# Substitutions in an antibody Fv modelled against YcfA

The target was the predicted RNA binding protein YcfA, of the HicA-like mRNA interferase family, from Bacilli.

Target sequence: MPELPNVSGKELVSALQRAGWTVRRIEGSHYIMWKDGSPPFPIPVHGNKDLRKGTLKNILQQSGLTVEELIRILGK

Starting heavy (HC) and light (LC) variable domains, each numbered sequentially: VH: QVQLVQSGAEVKKPGSSVKVSCKASGGTFDNDAFHWVRQAPGQGLEWIGRIIPLLGIINYNQKFKGRATITADKSTSTAYMELSSLRSEDTAVYYCAREELRYDEPKTYWGQGTLVTVSS VL: QIQLTQSPSSLSASVGDRVTITCSASSSITDLYWYQQKPGKAPKAWIYYGSNLASGVPSRFSGSGSGTDYTLTISSLQPEDFATYYCQQYGSSQDTFGGGTKVEIK

Structure prediction before any mutation:
Amino acid sequence: MPELPNVSGKELVSALQRAGWTVRRIEGSHYIMWKDGSPPFPIPVHGNKDLRKGTLKNILQQSGLTVEELIRILGK
Amino acid sequence: QVQLVQSGAEVKKPGSSVKVSCKASGGTFDNDAFHWVRQAPGQGLEWIGRIIPLLGIINYNQKFKGRATITADKSTSTAYMELSSLRSEDTAVYYCAREELRYDEPKTYWGQGTLVTVSS
Amino acid sequence: QIQLTQSPSSLSASVGDRVTITCSASSSITDLYWYQQKPGKAPKAWIYYGSNLASGVPSRFSGSGSGTDYTLTISSLQPEDFATYYCQQYGSSQDTFGGGTKVEIK
């Protein structure tokens, strides 16, 4: 498995937009991601702080985005 | 209280561009979605696109992609929609609509509309 | 993109009548909204998530449906209900409006 990158919640929301997700609701610090035909899921956004690796892994699983795809979307 | 005030009516020649503004007051500008919707005389509502200013999230109706440009200025709490290469069929009232994202009940507020007339 | 088809495009009804208008989606949706628009005015939010009345909407209005088929019903039409009603779906890439249903009182 490729190593999980250091990514903030804000950066991950932006990457998911490029993968066809949008922000549907904002609940406190949580951005509720939406894509037609998929269950919604939250991303915690706390300024520019990087997500814990466990949280990032869960979001990738829920979104169906691979680590490789995330790295390509971030362009880094 | 939430208010949306749009720029005044415009008369344009074919081939030119128009930029409509939508100044928001009240609420939290950055976290809301700002939609642009037009209505040609005697016709129904047509969605142009939306922006969520906080993250620069912009989505367009495919029909307008390439002609419409939606932006926001956080410092003035103003959303903009620019439509280029104008044709007579672009004559319409252009509305901005503000959708609150932070509640279970999606509250939507509409501006007063901006008439854009395209005539030769 | 999802297409919304409203029926009928217009109708005439008497005060006190039960009026039903429909909105059919080309594929299953979850976030269906209704707006009321009177001539010369901006639309007003009317029903959200298919069945919930927006604040200030009279209880004679109701919304129902799921998946692809949604209805707006006025149990006893009043003169102030003369308007055009639009359905809208919120999509991840773009929104869609129905063509509208004009309700005339006669």

All structures and effects described here came from computational prediction rather than measurement, and real binding may differ.

Step 1. LC D31F/S93H was predicted to weaken binding relative to the starting design. LC D31 had formed a salt bridge with target R24 and rested against target W34, while LC S93 had only grazed target D36. Both substitutions added bulk and one removed a charge, but the variant could not be placed reliably, so the cause remained open.

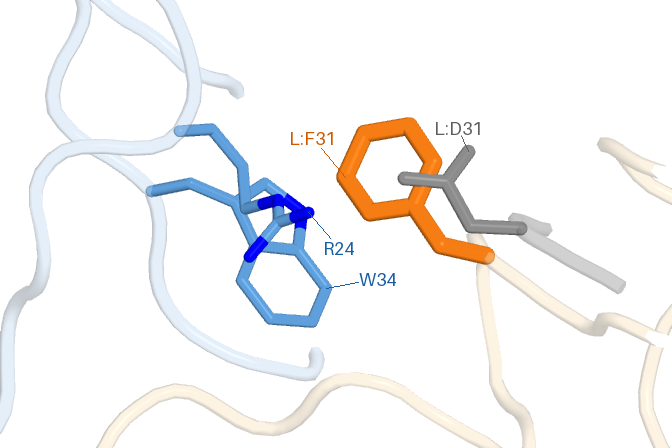
LC D31F is shown near target R24 and W34, with the old side chain gray, the new one orange and target residues blue. The close-ups each come from a single predicted structure, whose polar contacts are dashed; a bond that most other predictions lack is treated as absent in the text.

Step 2. HC N31I with LC S92K was expected to reduce affinity sharply. HC N31 had been peripheral, whereas LC S92 had nestled against target W34 and K35 and hydrogen-bonded to target D36. No dependable pose emerged. A long lysine plausibly fitted poorly where serine had approached the target backbone, although its effect was not isolated.

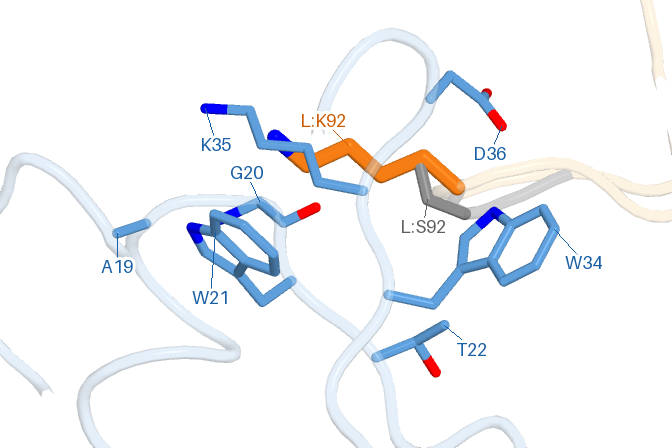
LC S92K is overlaid on the earlier pose near target W34, K35 and D36.

Step 3. With HC L101I and LC Y90L, the antibody was far less likely to bind, by the model. HC L101 had paired backbone to backbone with target I26 and packed against it, and LC Y90 had leaned on target R24. Isoleucine branches closer to the backbone and might have disturbed that pairing, but without a trustworthy structure neither substitution could be singled out.

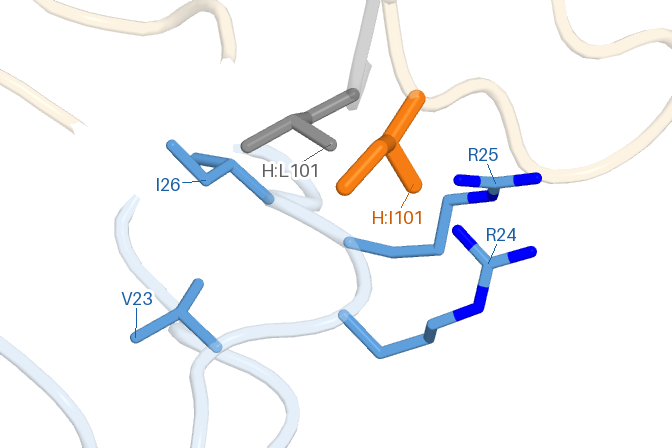
HC L101I is overlaid on the earlier pose beside target V23 through I26.

Step 4. HC I52A/L54R was predicted to impair binding severely. In CDR-H2, HC I52 had lightly touched target V23, and HC L54 had lain against target Y31. The variant had no well-defined placement. Trimming one hydrophobic side chain and replacing the other with a charged one probably left the loop less suited to these largely nonpolar partners.

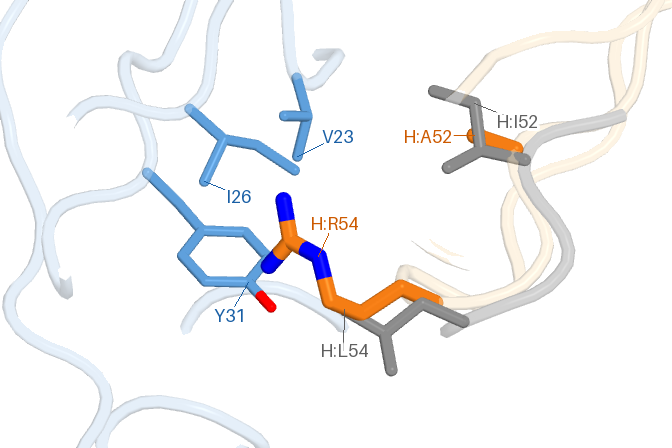
HC I52A/L54R is superimposed on the earlier pose with target V23, I26 and Y31.

Step 5. HC D104E left predicted binding about the same. The aspartate had only brushed target R25, and the longer glutamate found no consistent partner, as might be expected at the rim of an interface. HC L55 gained packing against target V23 without evident benefit, and the starting design remained the best design so far.

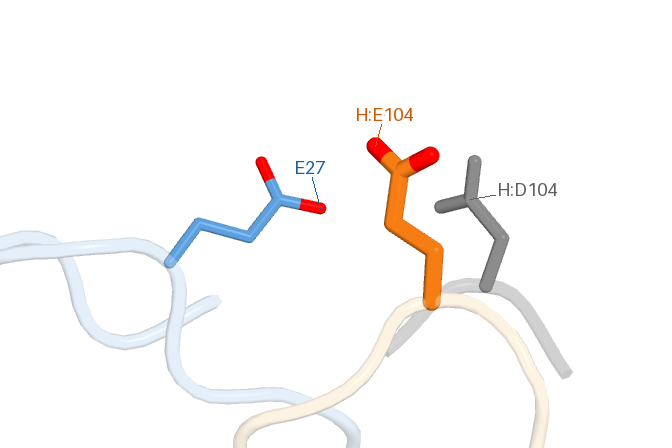
HC D104E is shown with target E27.

Step 6. The HC L55R/P106R variant was expected to be a weaker binder. HC L55 had packed against target Y31, and HC P106 had been in marginal contact with target R25. Added positive charge may have been unwelcome near this arginine-bearing surface, or the leucine packing may have been missed. The new pose was too uncertain to distinguish these possibilities.

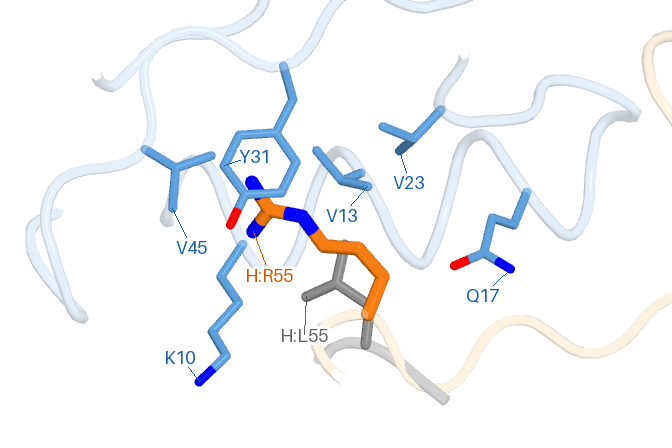
HC L55R is overlaid on the earlier pose among target K10, V13, Q17, V23 and Y31.

Step 7. HC N31T with LC Y90E was predicted to improve binding, and the pair was carried forward. HC T31 packed against target I26, which asparagine had scarcely reached, perhaps helped by the threonine methyl group. LC E90 lay against target W34, whereas tyrosine had contacted target R24, and HC Y103 gained a backbone hydrogen bond with target I26. In exchange, target R24 lost its salt bridge to HC E99 and its hydrogen bond to LC Y33, and LC D31 no longer packed against target W34. Neither substitution could be credited alone.

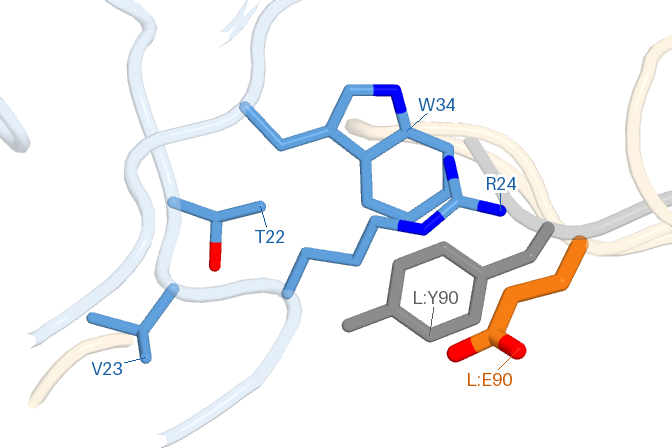
LC Y90E is shown with target T22, V23, R24 and W34.

Step 8. HC I57L was expected to enhance affinity, giving a new best design so far. Isoleucine had by then packed only against target Q17, while leucine reached both Q17 and V23. Moving the branch outward apparently let a side chain of the same size span the target's helix and strand. In CDR-H3, the HC L101 backbone gained a hydrogen bond to target R25, while HC Y103 lost its contacts with target I26 and E27.

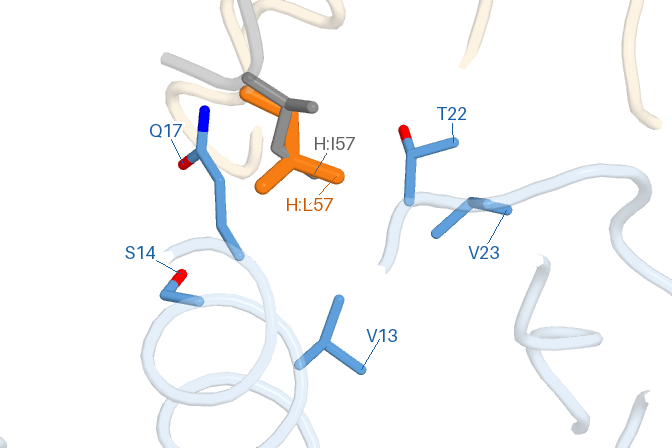
HC I57L is shown among target V13, S14, Q17, T22 and V23.

Step 9. HC I58A/Y103G was predicted to strengthen binding, and both substitutions were kept. HC Y103 had only skimmed target R25, but the backbones of HC G103 and R102 now hydrogen-bonded to it. Glycine's flexibility may have let the loop turn its carbonyl groups toward the arginine. HC position 58 lost its backbone hydrogen bond to target Q17, while HC L57 gained packing against target R18. The share due to each substitution was unresolved.

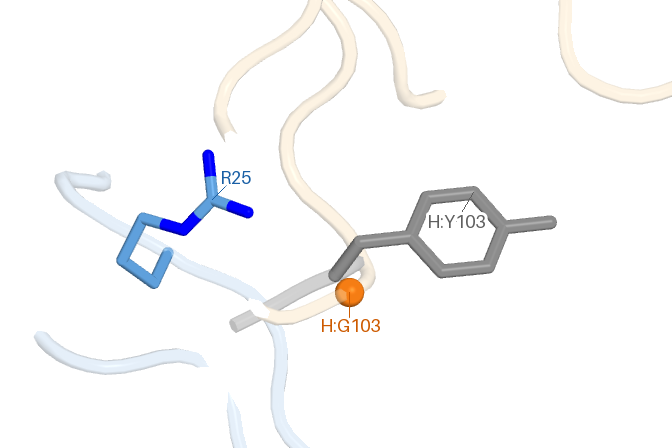
HC Y103G is shown beside target R25.

Step 10. LC G91D/S92D made the antibody much less likely to bind, by the model. LC position 91 stayed marginal, but LC D92 lost the serine's packing against target W34 and K35 and its hydrogen bonds with target D36. Repulsion between the new carboxylates and that aspartate was a plausible cause. The whole pose shifted, separating HC T31 from target I26 and HC L54 from target K10 and Y31.

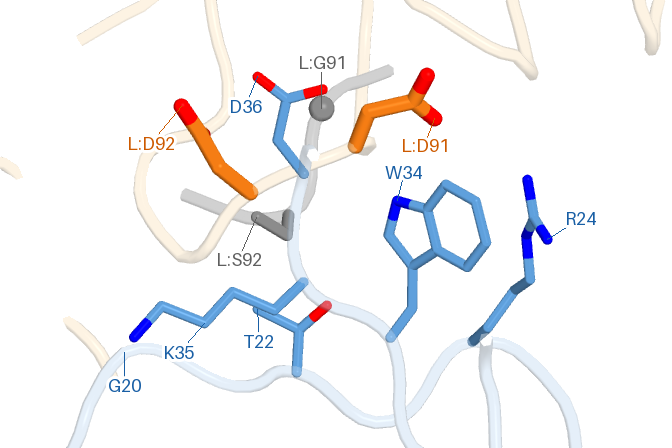
LC G91D/S92D is shown near target T22, W34, K35 and D36.

Step 11. For HC N59Y with LC Y49W, expected affinity was essentially unchanged, and the pair was not kept. Both positions had made only glancing contact. HC Y59 now packed against target Q17 and T22 and hydrogen-bonded to the target W21 backbone, while LC W49 rested on target R25. HC L55 replaced HC I52 against target V23. The contacts did not explain why the added packing brought no advantage.

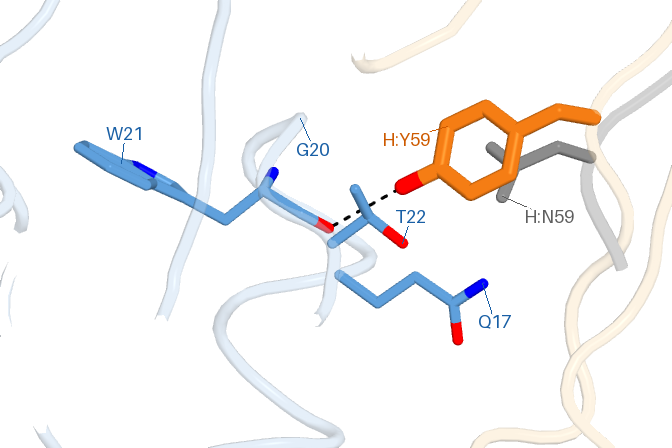
HC N59Y is shown with target Q17, G20, W21 and T22.

Step 12. LC D31F, now alone, was predicted to leave binding much as it was and was not retained. Phenylalanine traded the salt bridge with target R24 for packing against target R24 and W34. That arginine regained HC E99 and LC Y33 as polar partners, possibly compensating, and HC R50 hydrogen-bonded to target T22. This cast suspicion on LC S93H or the combination in step 1, although the background had since changed.

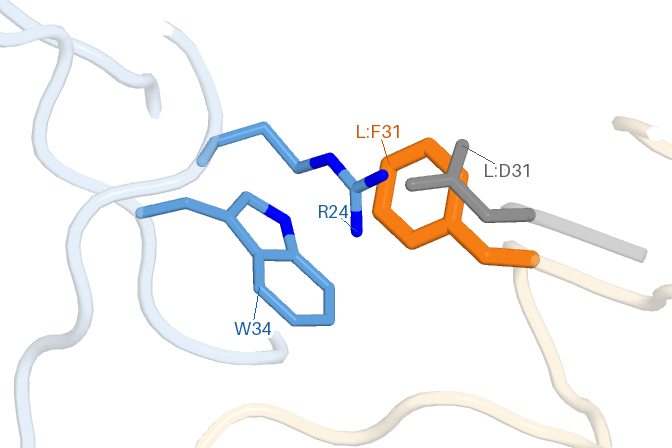
LC D31F is shown beside target R24 and W34.

Step 13. HC L57S/R102L was expected to give a far weaker binder. HC S57 lost the leucine's packing against target Q17 and R18 and its backbone hydrogen bond to Q17. HC L102 kept the contacts with target R25 and I26 but lacked arginine's hydrogen bond to the target G28 backbone. HC L54 also left target K10 and Y31, and the LC S92 backbone lost its bond to target D36, suggesting that the local losses loosened the wider interface.

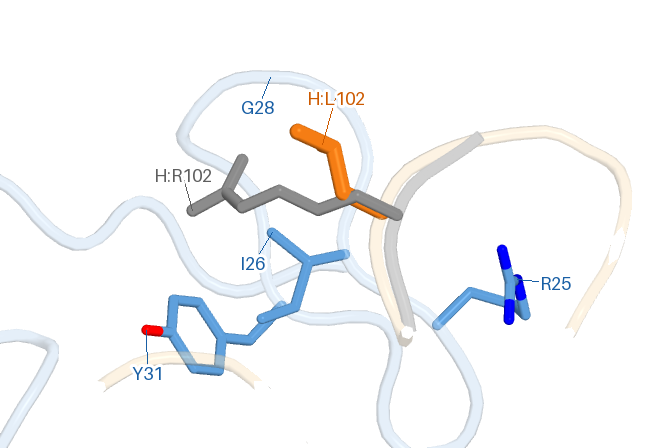
HC R102L is shown with target R25, I26, G28 and Y31.

Step 14. HC I52F/G91N in the HC and LC respectively was predicted to impair binding. Little changed locally: HC F52 still packed against target V23, and LC N91 remained on the fringe of target W34 and D36. However, neighbouring LC S92 lost its packing against W34 and much of its hydrogen bonding to D36. The glycine may have permitted a loop shape that positioned the serine, though the bulkier phenylalanine could also have contributed.

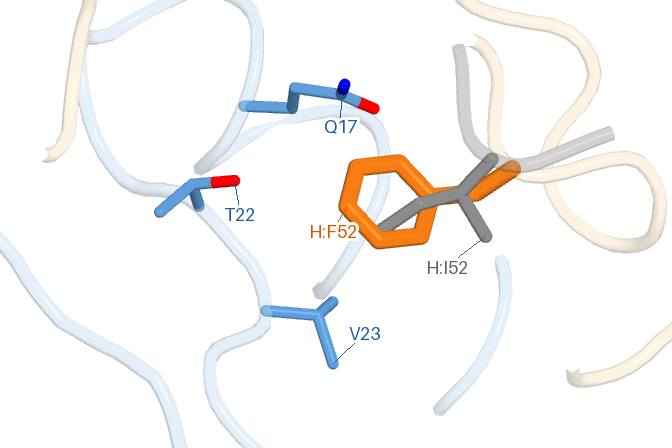
HC I52F is shown near target Q17, T22 and V23.

Step 15. The HC L54I variant was about as likely to bind, by the model, as the best design so far, which stayed in place. Isoleucine retained the packing against target K10 but not Y31, and HC L55 took over from HC I52 against target V23. The loop seemed to accommodate either hydrophobic isomer.

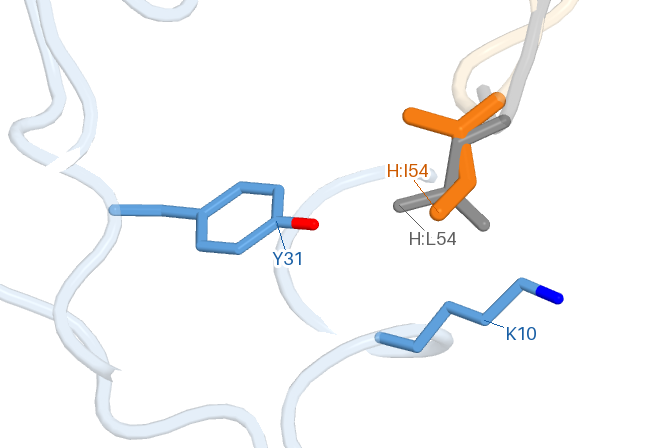
HC L54I is shown with target K10 and Y31.

Step 16. HC L101Y with LC E90D was expected to reduce affinity greatly. HC Y101 lay against target R25 and E27, without leucine's backbone hydrogen bonds to target R25 and I26. The shorter LC D90 left target W34 and formed salt bridges with target R24 and R25. As the pose moved, HC L54 lost target K10 and Y31, and HC L55 exchanged target V13 for V23. The new salt bridges apparently could not replace the lost backbone pairing and packing.

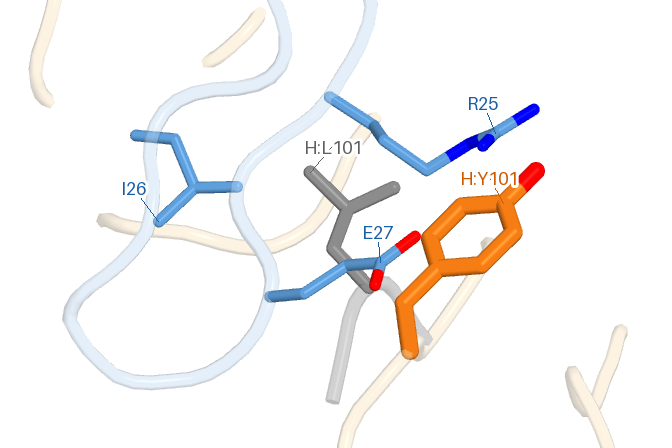
HC L101Y is shown near target R25, I26 and E27, with the old binder laid onto the new pose.

Step 17. HC L54I/L101K was predicted to strengthen binding and was carried forward. HC K101 preserved the backbone pairing and packing with target I26. In place of leucine's backbone bond to target R25, it packed along target R24 and hydrogen-bonded to that residue's backbone. HC I54 contacted target K10 and Y31, and HC L55 again replaced HC I52 at target V23. Since HC L54I alone had been neutral, the gain probably depended on lysine, whose slender chain can pack while its amino tip donates a hydrogen bond.

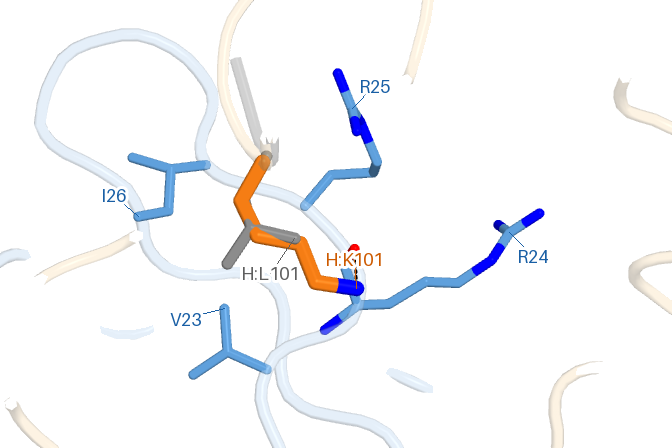
HC L101K is shown alongside target V23, R24, R25 and I26.

Step 18. With HC L55K/R102S, the design was expected to be a much weaker binder. HC L55 had sat among target V13, Q17 and V23, with a backbone bond to target S14, and HC R102 had engaged target R25, I26 and G28. No reliable complex was obtained. Lysine probably suited the valine-lined patch poorly, and serine was presumably too short to reproduce arginine's reach.

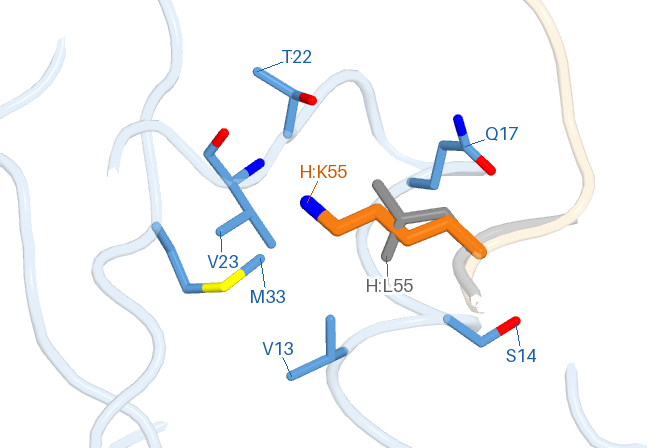
HC L55K is overlaid on the earlier pose among target V13, S14, Q17 and V23.

The best design overall came from step 17 and carried HC N31T/L54I/I57L/I58A/L101K/Y103G with LC Y90E. Its interface was modelled with confidence, and it was expected to be a far stronger binder than the starting design.

Final sequence: VH: QVQLVQSGAEVKKPGSSVKVSCKASGGTFDTDAFHWVRQAPGQGLEWIGRIIPILGLANYNQKFKGRATITADKSTSTAYMELSSLRSEDTAVYYCAREEKRGDEPKTYWGQGTLVTVSS VL: QIQLTQSPSSLSASVGDRVTITCSASSSITDLYWYQQKPGKAPKAWIYYGSNLASGVPSRFSGSGSGTDYTLTISSLQPEDFATYYCQQEGSSQDTFGGGTKVEIK

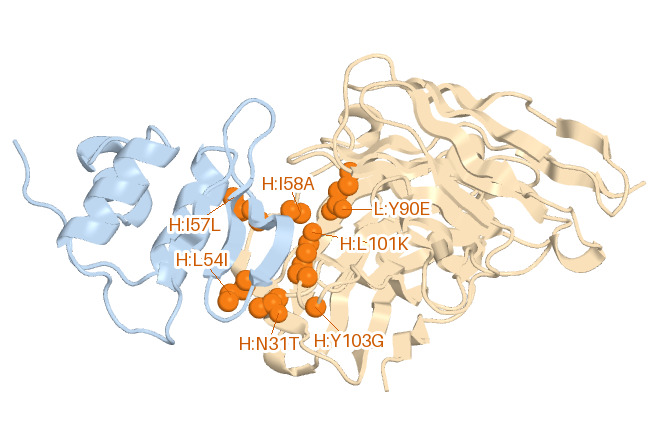
The final complex is shown with the target pale blue, the binder pale orange and side chains that differ from the start as orange spheres.

Taken together, the predictions favored a binder that gripped the target strand from R24 to I26 largely through the CDR-H3 backbone. HC residues 100, 102 and 103 offered backbone hydrogen bonds to target R25, and HC 101 paired with target I26. The preferred side chains were lysine at HC 101 and arginine at HC 102, both long enough to reach the target backbone. Glycine at HC 103 and threonine at HC 31 accompanied gains, although neither was tested alone.

Against target K10, V13, Q17, V23 and Y31, the predictions favored medium-sized aliphatic residues in CDR-H2: leucine or isoleucine at HC 54, and leucine at HC 55 and 57. Around target W34 through D36, they favored glutamate at LC 90, glycine at LC 91 and a small, hydrogen-bonding serine at LC 92. LC 31 could meet target R24 with either an acid or an aromatic ring.

The disfavored choices, all inferred from paired substitutions, included positive charge at HC 54 or 55, serine at HC 57, isoleucine or tyrosine at HC 101, loss of the HC 102 arginine, and larger or charged residues at LC 91 and 92. Preserving the backbone pairing and hydrophobic fit appeared to matter more for predicted binding than adding salt bridges or aromatic contacts at the rim.